Student: The target is a GCN5-related N-acetyltransferase from Rhizobiaceae: MTALTVRRATVEDIAFLMATERLPGYERTVGRFEEQEHREQLSDPNWLYLVAEDKGFAILQGLSNRDGNLCMRRFIVAEQFRGIGSRLLPSVINAIFEQTRTHRLWLHYVCGNEPAARLYARHGFQIEGIEREAGLRPDGTRFDLINASLLRPEWAATKG

The starting design is a 91-residue minibinder: SDGGFDFYQGLARNFKSKTVAKILKARIKELKRKIKELGDDSDSPEARKLREELTIAKIFYRFLKRKAENDLDDVDKELVAMMFLYNYNYN

Folding the sequences together gives this model.
């Protein structure tokens, strides 16, 4: 599989980001940001936006964290059934560790999301635990999240 | 009003994915023509708005075309969304 090229987003990418967040079925299962929130976060050094043109994006928060923890708040592909997640994730991981001082890249995903579980495990993320009833949908239902992380030394070992 | 996304979301709610994809394909063609009429390098507010609309139309078109090709119209919307989302980050 050929890795995707990623770049830092600009305000010109906001239409792409918002459209992808608002695809049918996403409106009740995925957090989304309003235009002003994206504008503020794009200009905030605590946030990092990485885009693969027309394919997907990652939004990271926490570059200012003293202990080197960075949260991947979004990892969204615009097309499924094309292997885009497997092509995008390595490029995002490399960009983060090469371009920032991050030590621990962490994320959470819905318990029972098998595609996510397989993708992150394949790329070396380790499960840290279950965040019991940490998710809340707009209709008031709760669900568990899986917390997983990848450490800089683990990433560096794959570079050899 | 049709805010930047309400039109596209409304089409997707009220029609089958194959039908919406056909509508959006025609809309994309129209938007490309309008942008060319303004000049491909135009920096006017009108040109910028058309390019934003084109981006939105393309994203919805690709998604709904894939949904129609995989017969997902009758599948639970949240289940379909999970097939495209790897991270949860609600709030």
């Amino acid at each position: 599989m050929t890795a995707l090229t990623v770049r830092r987003a600009t305000v010109e990418d906001i239409a792409f980001l918002m459209a992808t967040e608002r695809l049918p079925g996403y409106e009740r299962t995925v957090g989304r940001f309003e235009e002003q929130e994206h504008r503020e976060q794009l200009s905030d050094p605590n946030w990092l936006y990485l885009v693969a043109e027309d394919k997907g994006f990652a939004i990271l928060q926490g570059l200012s964290n003293r202990d080197g923890n960075l949260c991947m708040r979004r990892f969204i592909v615009a097309e499924q059934f094309r292997g885009i997640g497997s092509r995008l994730l390595p490029s995002v991981i490399n960009a983060i560790f090469e371009q920032t001082r991050t030590h621990r890249l962490w994320l959470h995903y819905v318990c029972g999301n098998e595609p996510a579980a397989r993708l992150y495990a394949r790329h070396g993320f380790q499960i840290e635990g279950i965040e019991r009833e940490a998710g809340l949908r707009p209709d008031g239902t709760r669900f568990d999240l899986i917390n997983a992380s990848l450490l800089r030394p683990e990433w560096a070992a794959t570079k050899g | 009003s049709d805010g930047g996304f309400d039109f596209y979301q409304g089409l997707a709610r009220n029609f089958k994915s194959k039908t919406v994809a056909k509508i959006l394909k025609a809309r994309i063609k129209e938007l490309k023509r309008k942008i060319k009429e303004l000049g491909d390098d135009s920096d006017s507010p009108e040109a910028r708005k058309l390019r934003e609309e084109l981006t939105i139309a393309k994203i919805f078109y690709r998604f709904l075309k894939r949904k129609a090709e995989n017969d997902l119209d009758d599948v639970d919307k949240e289940l379909v969304a999970m097939m495209f989302l790897y991270n949860y980050n609600y709030n």

How does it sit?

Tutor: Binder helices 1 and 3 cover the target's helix and loop from A15 to Y26. Helix 4 lies by target Y26 and Q80, and the tail, from binder L85 onward, reaches the target strands carrying R73, R74 and H108. Every structure and outcome here is a computed prediction, with nothing measured in a laboratory.

Student: The first step is I59V, in helix 3, where the isoleucine rests against target F16, A19 and L23. What happens?

Tutor: Predicted affinity rises, and this becomes the template, the best design so far, on which further replacements are made. Valine keeps all three partners. Perhaps its smaller size lets the helix settle, since binder R62 now touches target D54, and binder R66 target Q80.

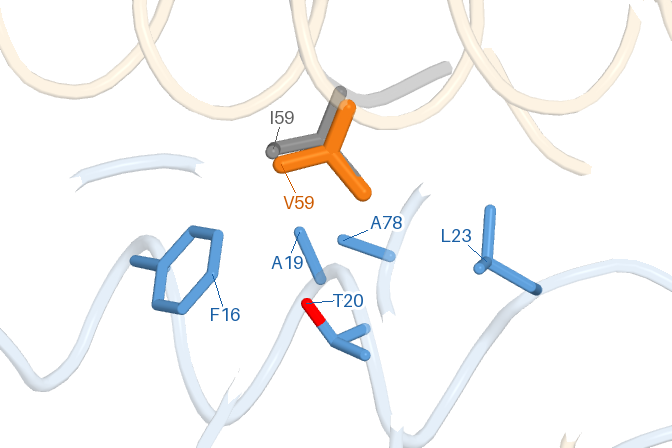
I59V beside target F16, A19 and L23, with the old side chain gray, the new one orange and target residues blue. Throughout, dashed lines are the polar contacts of just the one model drawn; some don't hold up in repeat predictions, and the text doesn't count them.

Student: What about N89D in the tail? The asparagine hydrogen-bonds with target G31, R73 and R74.

Tutor: Predicted affinity holds level, so the template stays. Aspartate forms salt bridges with both arginines, but these may only repay the hydrogen bonds it gives up.

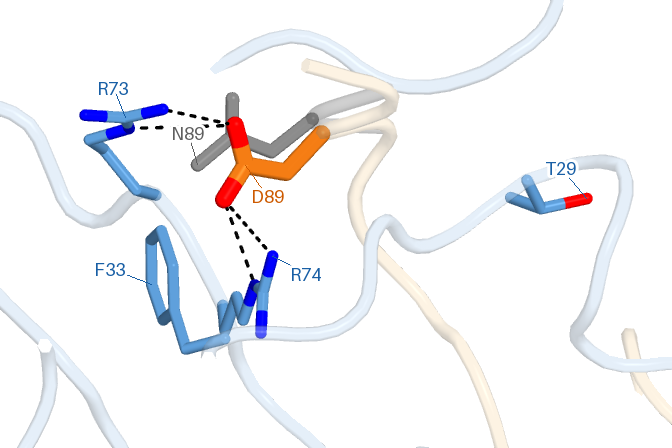
N89D with target T29, R73 and R74.

Student: And L85V+N89D+Y90P? Besides those asparagine contacts, the leucine touches target Y26, V30, I76 and N113, and the tyrosine target P138.

Tutor: This is predicted to strengthen binding greatly, and all three enter the template. Valine adds target T29 and loses the bond to N113, aspartate pairs with both arginines, and proline only grazes target R28 through G31. A better-fitting, stiffer tail is plausible. N89D alone is neutral, so the others probably matter, but their shares are unknown.

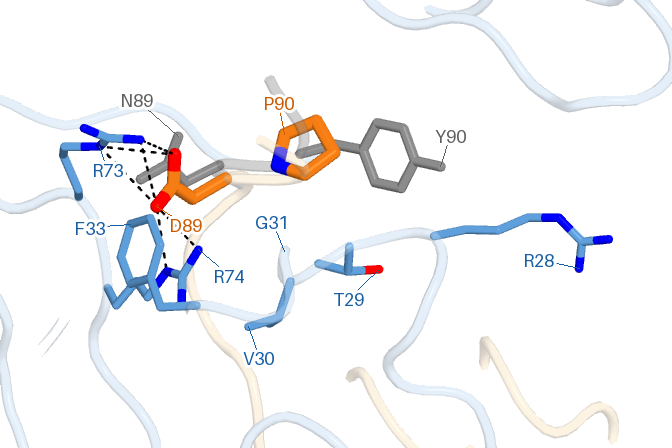
N89D and Y90P near target R28 through G31, R73 and R74.

Student: Next is K77D+D89N. The lysine, in helix 4, brushes target G25, and the aspartate pairs with target R73 and R74.

Tutor: Predicted affinity falls. Binder D77 touches target P24, while the asparagine keeps hold of target R73 but loses the salt bridges and the backbone bonds to T29 and G31. The charge may matter more in this remodelled tail, though K77D could also be responsible.

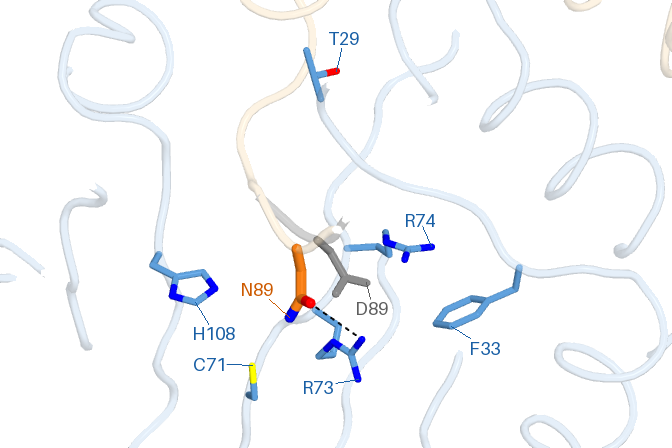
D89N with target T29, R73 and R74.

Student: What of F63Y+R66F, in helix 3? The phenylalanine lies against target L23, P24 and Y26, and the arginine touches target Q80, close to target R82.

Tutor: The pair is expected to help, and both are carried forward. Tyrosine keeps the ring's contacts and adds a hydrogen bond to the backbone of target P24. Binder F66 still meets target Q80, without putting a positive charge beside R82. Either the added bond or the relief of repulsion could explain the gain.

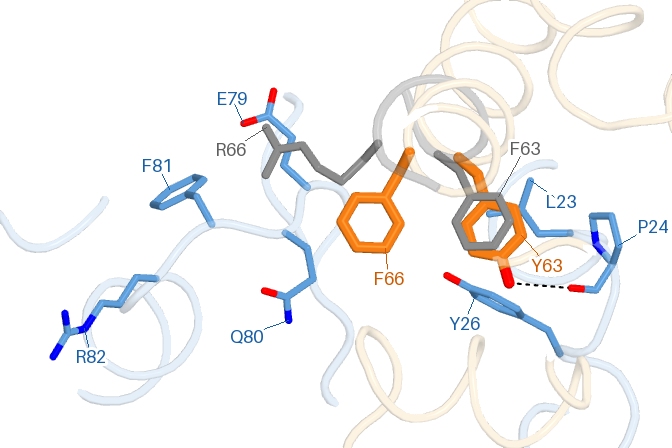
F63Y and R66F among target L23, P24, Y26, Q80 and R82.

Student: How does F84L fare? This ring in helix 4 lies along target V77, A78, E79 and Q80.

Tutor: Predicted binding is much the same, and the template keeps phenylalanine. Leucine retains a backbone hydrogen bond to target V77 and every partner but A78, so another sizeable hydrophobic side chain seems sufficient.

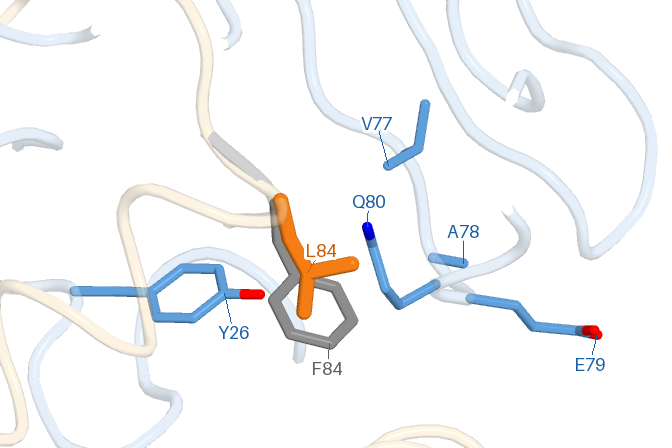
F84L beside target V77 through Q80.

Student: Now Q9D+E52W+R62N. The glutamine bonds to the backbone of target R22, the glutamate touches target A15, and the arginine bonds to target D54 and pairs with E79.

Tutor: Predicted affinity falls sharply. The binder cannot be placed reliably, so there are no new contacts to read. Lost polar bonds or the bulk of tryptophan might be the cause.

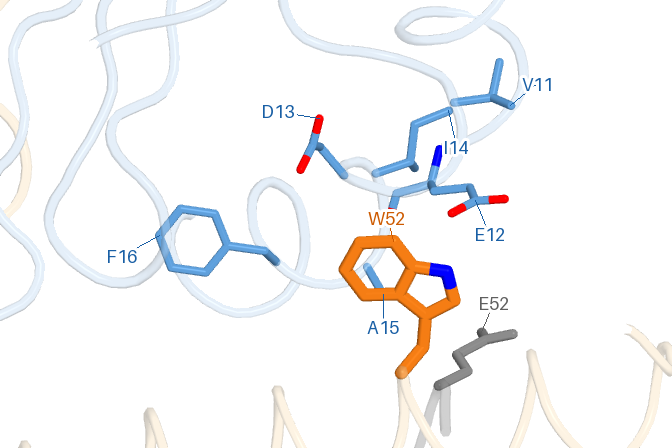
E52W laid onto the template's pose, near target E12, A15 and F16.

Student: And F5Y+Y88N? The phenylalanine, in helix 1, meets target M18, A19 and R22. The tail tyrosine nestles among target T29, V110, G135, F143 and L145, its backbone bonded to H108.

Tutor: This is expected to hurt. Binder Y5 keeps the same partners. The asparagine bonds to target V110 and N113 but leaves H108, F143 and L145. Losing the large ring from that mostly hydrophobic site is the likelier cause, though it is not isolated.

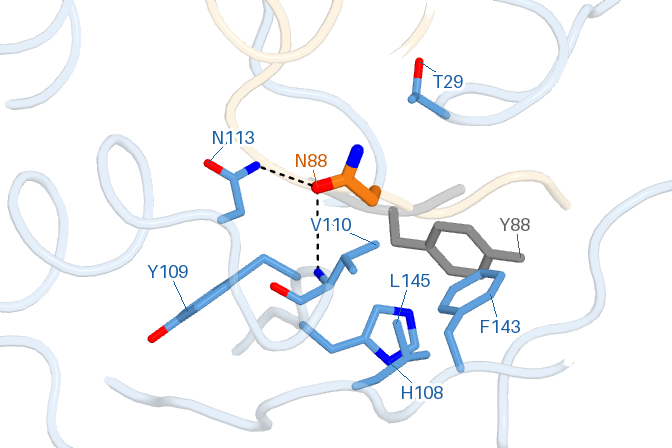
Y88N among target H108, V110, N113, F143 and L145.

Student: F84I+Y88D changes the same tyrosine, along with the ring beside target V77 through Q80. What follows?

Tutor: It is predicted to weaken binding greatly. Isoleucine still touches target V77 and Q80, but binder D88 turns toward target R74, and binder D89 loses its backbone bonds to target T29 and G31. The new acid may both vacate the ring's site and compete with its neighbour.

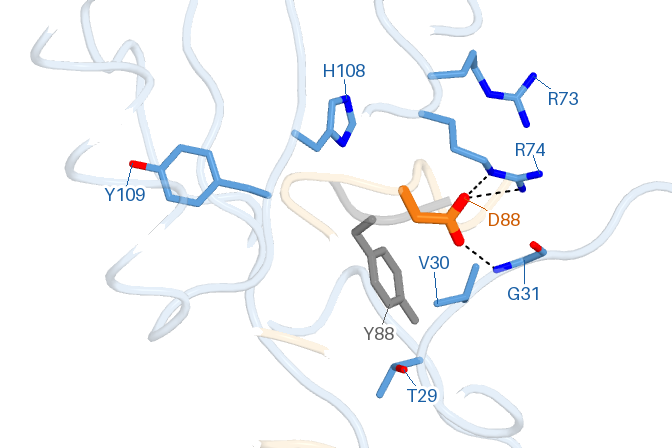
Y88D with target V30, G31, R74 and H108.

Student: What about M83H, in helix 4? The methionine bonds to target Q80 through its own backbone.

Tutor: No real change is predicted. Histidine keeps that bond and also leans on target Q80. A backbone contact probably asks little of the side chain.

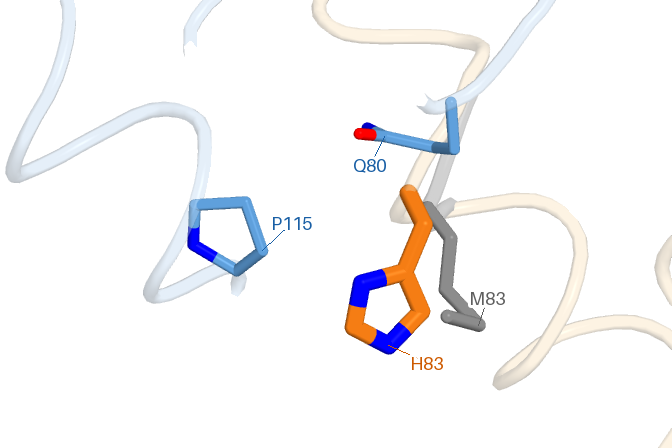
M83H near target Q80 and P115.

Student: Then F66D, where the ring rests on target Q80?

Tutor: Predicted affinity falls steeply, even though aspartate gains a salt bridge with target R82 and a hydrogen bond to Q80. Elsewhere, binder R62 and M83 lose their bonds to target D54 and Q80. Stripping water from a charge near the acidic target E79 may cost more than the new pairing returns.

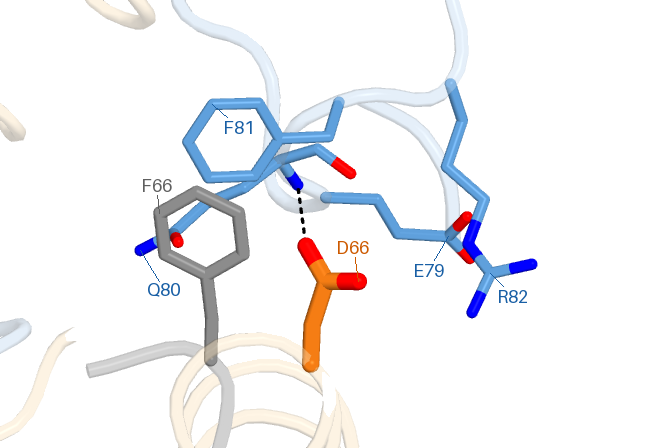
F66D beside target E79, Q80 and R82.

Student: How about Q9Y+K77R? The glutamine bonds to the backbone of target R22, and the lysine skims target P24 and G25.

Tutor: The pair is expected to hurt badly. Tyrosine finds no stable partner, and arginine sits near the like charge of target R28. The binder also shifts, with its F5 leaving target M18, A19 and R22. Bulk, repulsion or both may be dislodging helix 1.

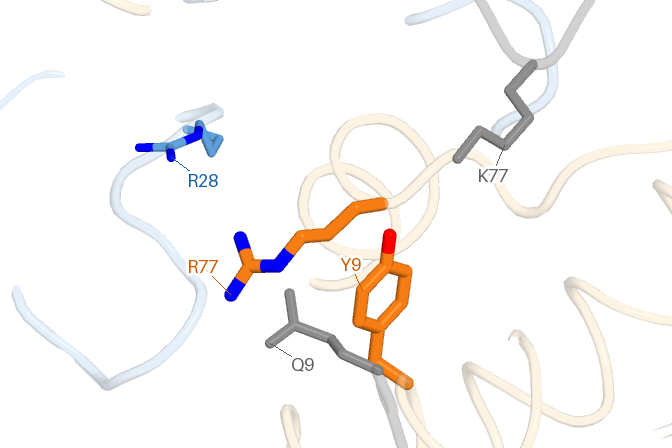
K77R and Q9Y with target R28, the old binder laid onto the new pose.

Student: Next comes I56Q+F84G. The isoleucine, in helix 3, touches target A19, and the phenylalanine covers target V77 through Q80.

Tutor: Predicted affinity falls a long way. Glutamine still reaches target A19, while glycine keeps only the backbone bond to V77. Glycine removes packing and may loosen helix 4, though a polar residue against the target's alanine could cost something too.

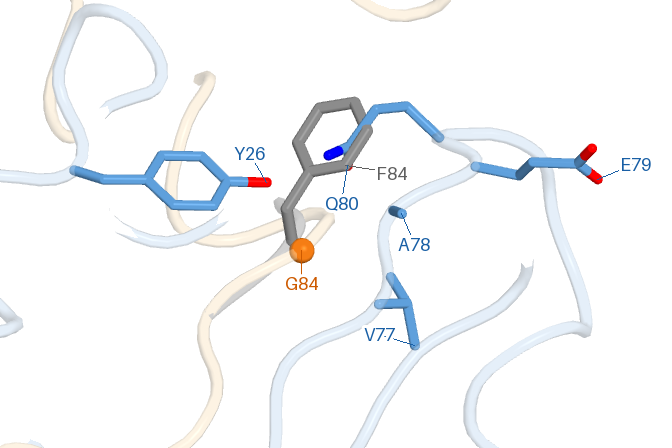
F84G with target Y26 and V77 through Q80.

Student: What does D89E do, given the aspartate's salt bridges with target R73 and R74?

Tutor: It is expected neither to help nor to hurt. Glutamate keeps both bridges and the backbone bonds to target T29 and G31, although binder N91 loses its bonds to the arginines. Length seems to matter little here.

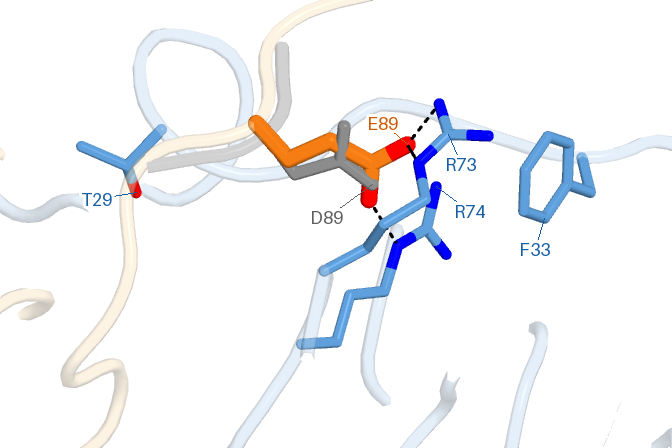
D89E beside target T29, R73 and R74.

Student: And F60Y, in helix 3, where the ring contacts target A19, L23 and P24?

Tutor: Predicted affinity is about the same. Tyrosine bonds to the backbone of target R22 while binder Q9 loses its bond there, which looks like an even trade.

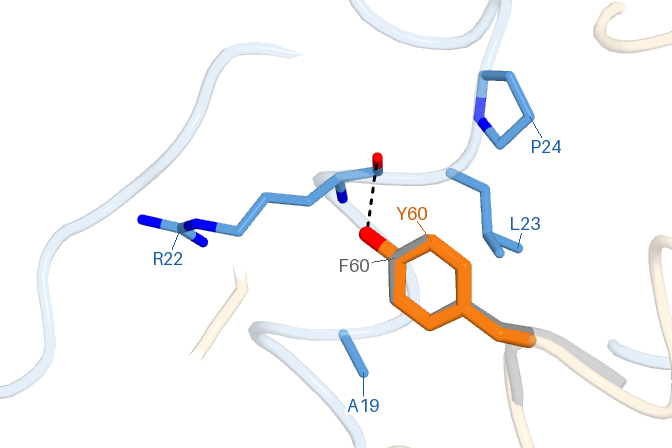
F60Y among target A19, R22, L23 and P24.

Student: Take F60H+L64F+M83Q. Alongside that same ring, the leucine has no lasting target contact, and the methionine's backbone bonds to target Q80.

Tutor: Modelled binding hardly moves. Histidine touches only target L23, the new phenylalanine picks up P24, and glutamine keeps the bond to Q80. One ring may be making up for the other.

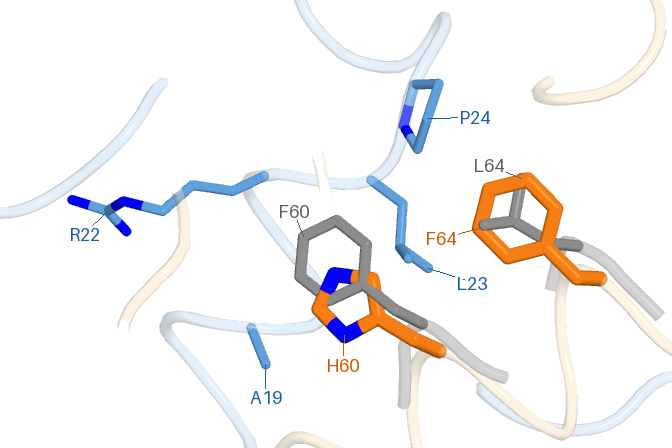
F60H and L64F near target A19, L23 and P24.

Student: What about F60Y+F66Q+M82L? The first ring meets target A19, L23 and P24, the second target Q80, and the methionine target V110 and N113.

Tutor: Together they leave predicted affinity level. Tyrosine again bonds to target R22, glutamine bonds to the backbone of target A78 and Q80, and leucine makes only glancing contact. Gains may offset losses, and a neutral polar residue at binder position 66 appears tolerable in this company.

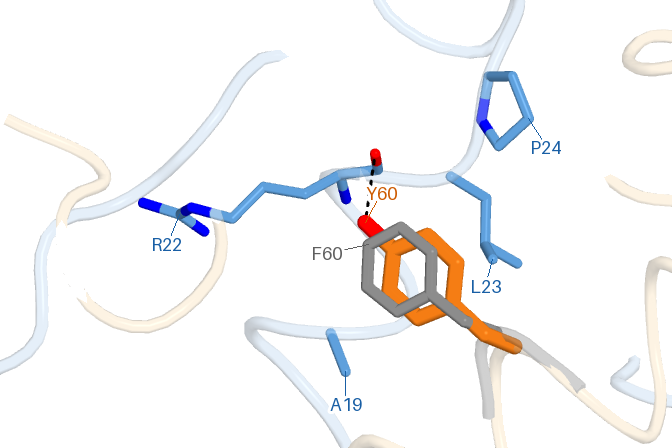
F60Y beside target R22 and L23.

Student: And P90T? The proline only grazes target R28 through G31.

Tutor: Predicted binding is essentially unchanged, so the template stands. Threonine touches that stretch just as lightly, suggesting that proline's rigidity is not essential.

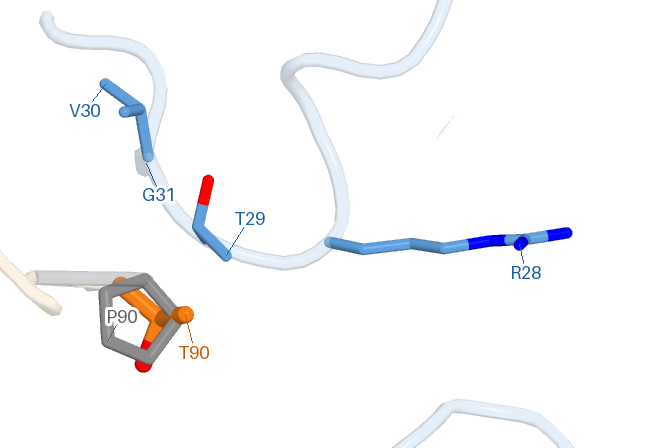
P90T along target R28 through G31.

Student: Which design comes out best overall?

Tutor: The template carrying I59V+F63Y+R66F+L85V+N89D+Y90P, which has a confidently modelled interface and a predicted affinity far above the start's. Its sequence is: SDGGFDFYQGLARNFKSKTVAKILKARIKELKRKIKELGDDSDSPEARKLREELTIAKVFYRYLKFKAENDLDDVDKELVAMMFVYNYDPN

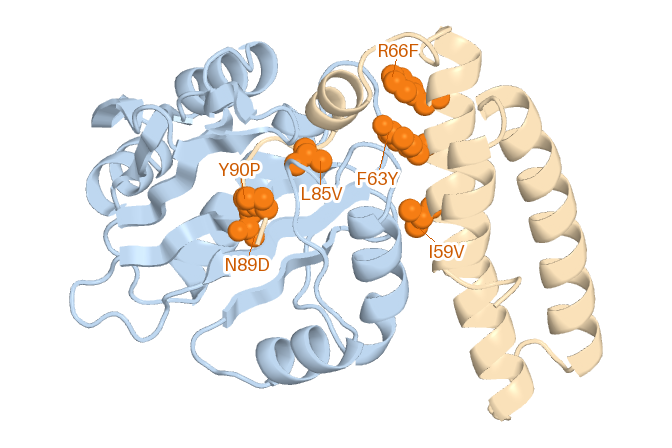
The final complex, with the target pale blue, the binder pale orange and side chains that differ from the start as orange spheres.

Student: So what does this target want from a binder?

Tutor: The predictions favor hydrophobic cover for target F16, A19 and L23, with a compact valine at binder position 59 and rings at 60 and 63. Binder Y63 and F66 do well as a pair, and position 84 suits a sizeable hydrophobic residue such as phenylalanine or leucine. In the tail, they favor V85 together with an acid at 89 facing target R73 and R74, and a tyrosine at 88 against target V110, F143 and L145. Binder Y86 and N87 are also closely engaged, though never varied, while positions 83 and 90 allow some choice.

They argue against aspartate at binder position 66 and, from combined replacements only, against small polar residues at 88, glycine at 84, and disturbing binder Q9, R62 or K77. A new salt bridge alone is no assurance of higher predicted affinity, especially when it takes the place of a well-seated ring.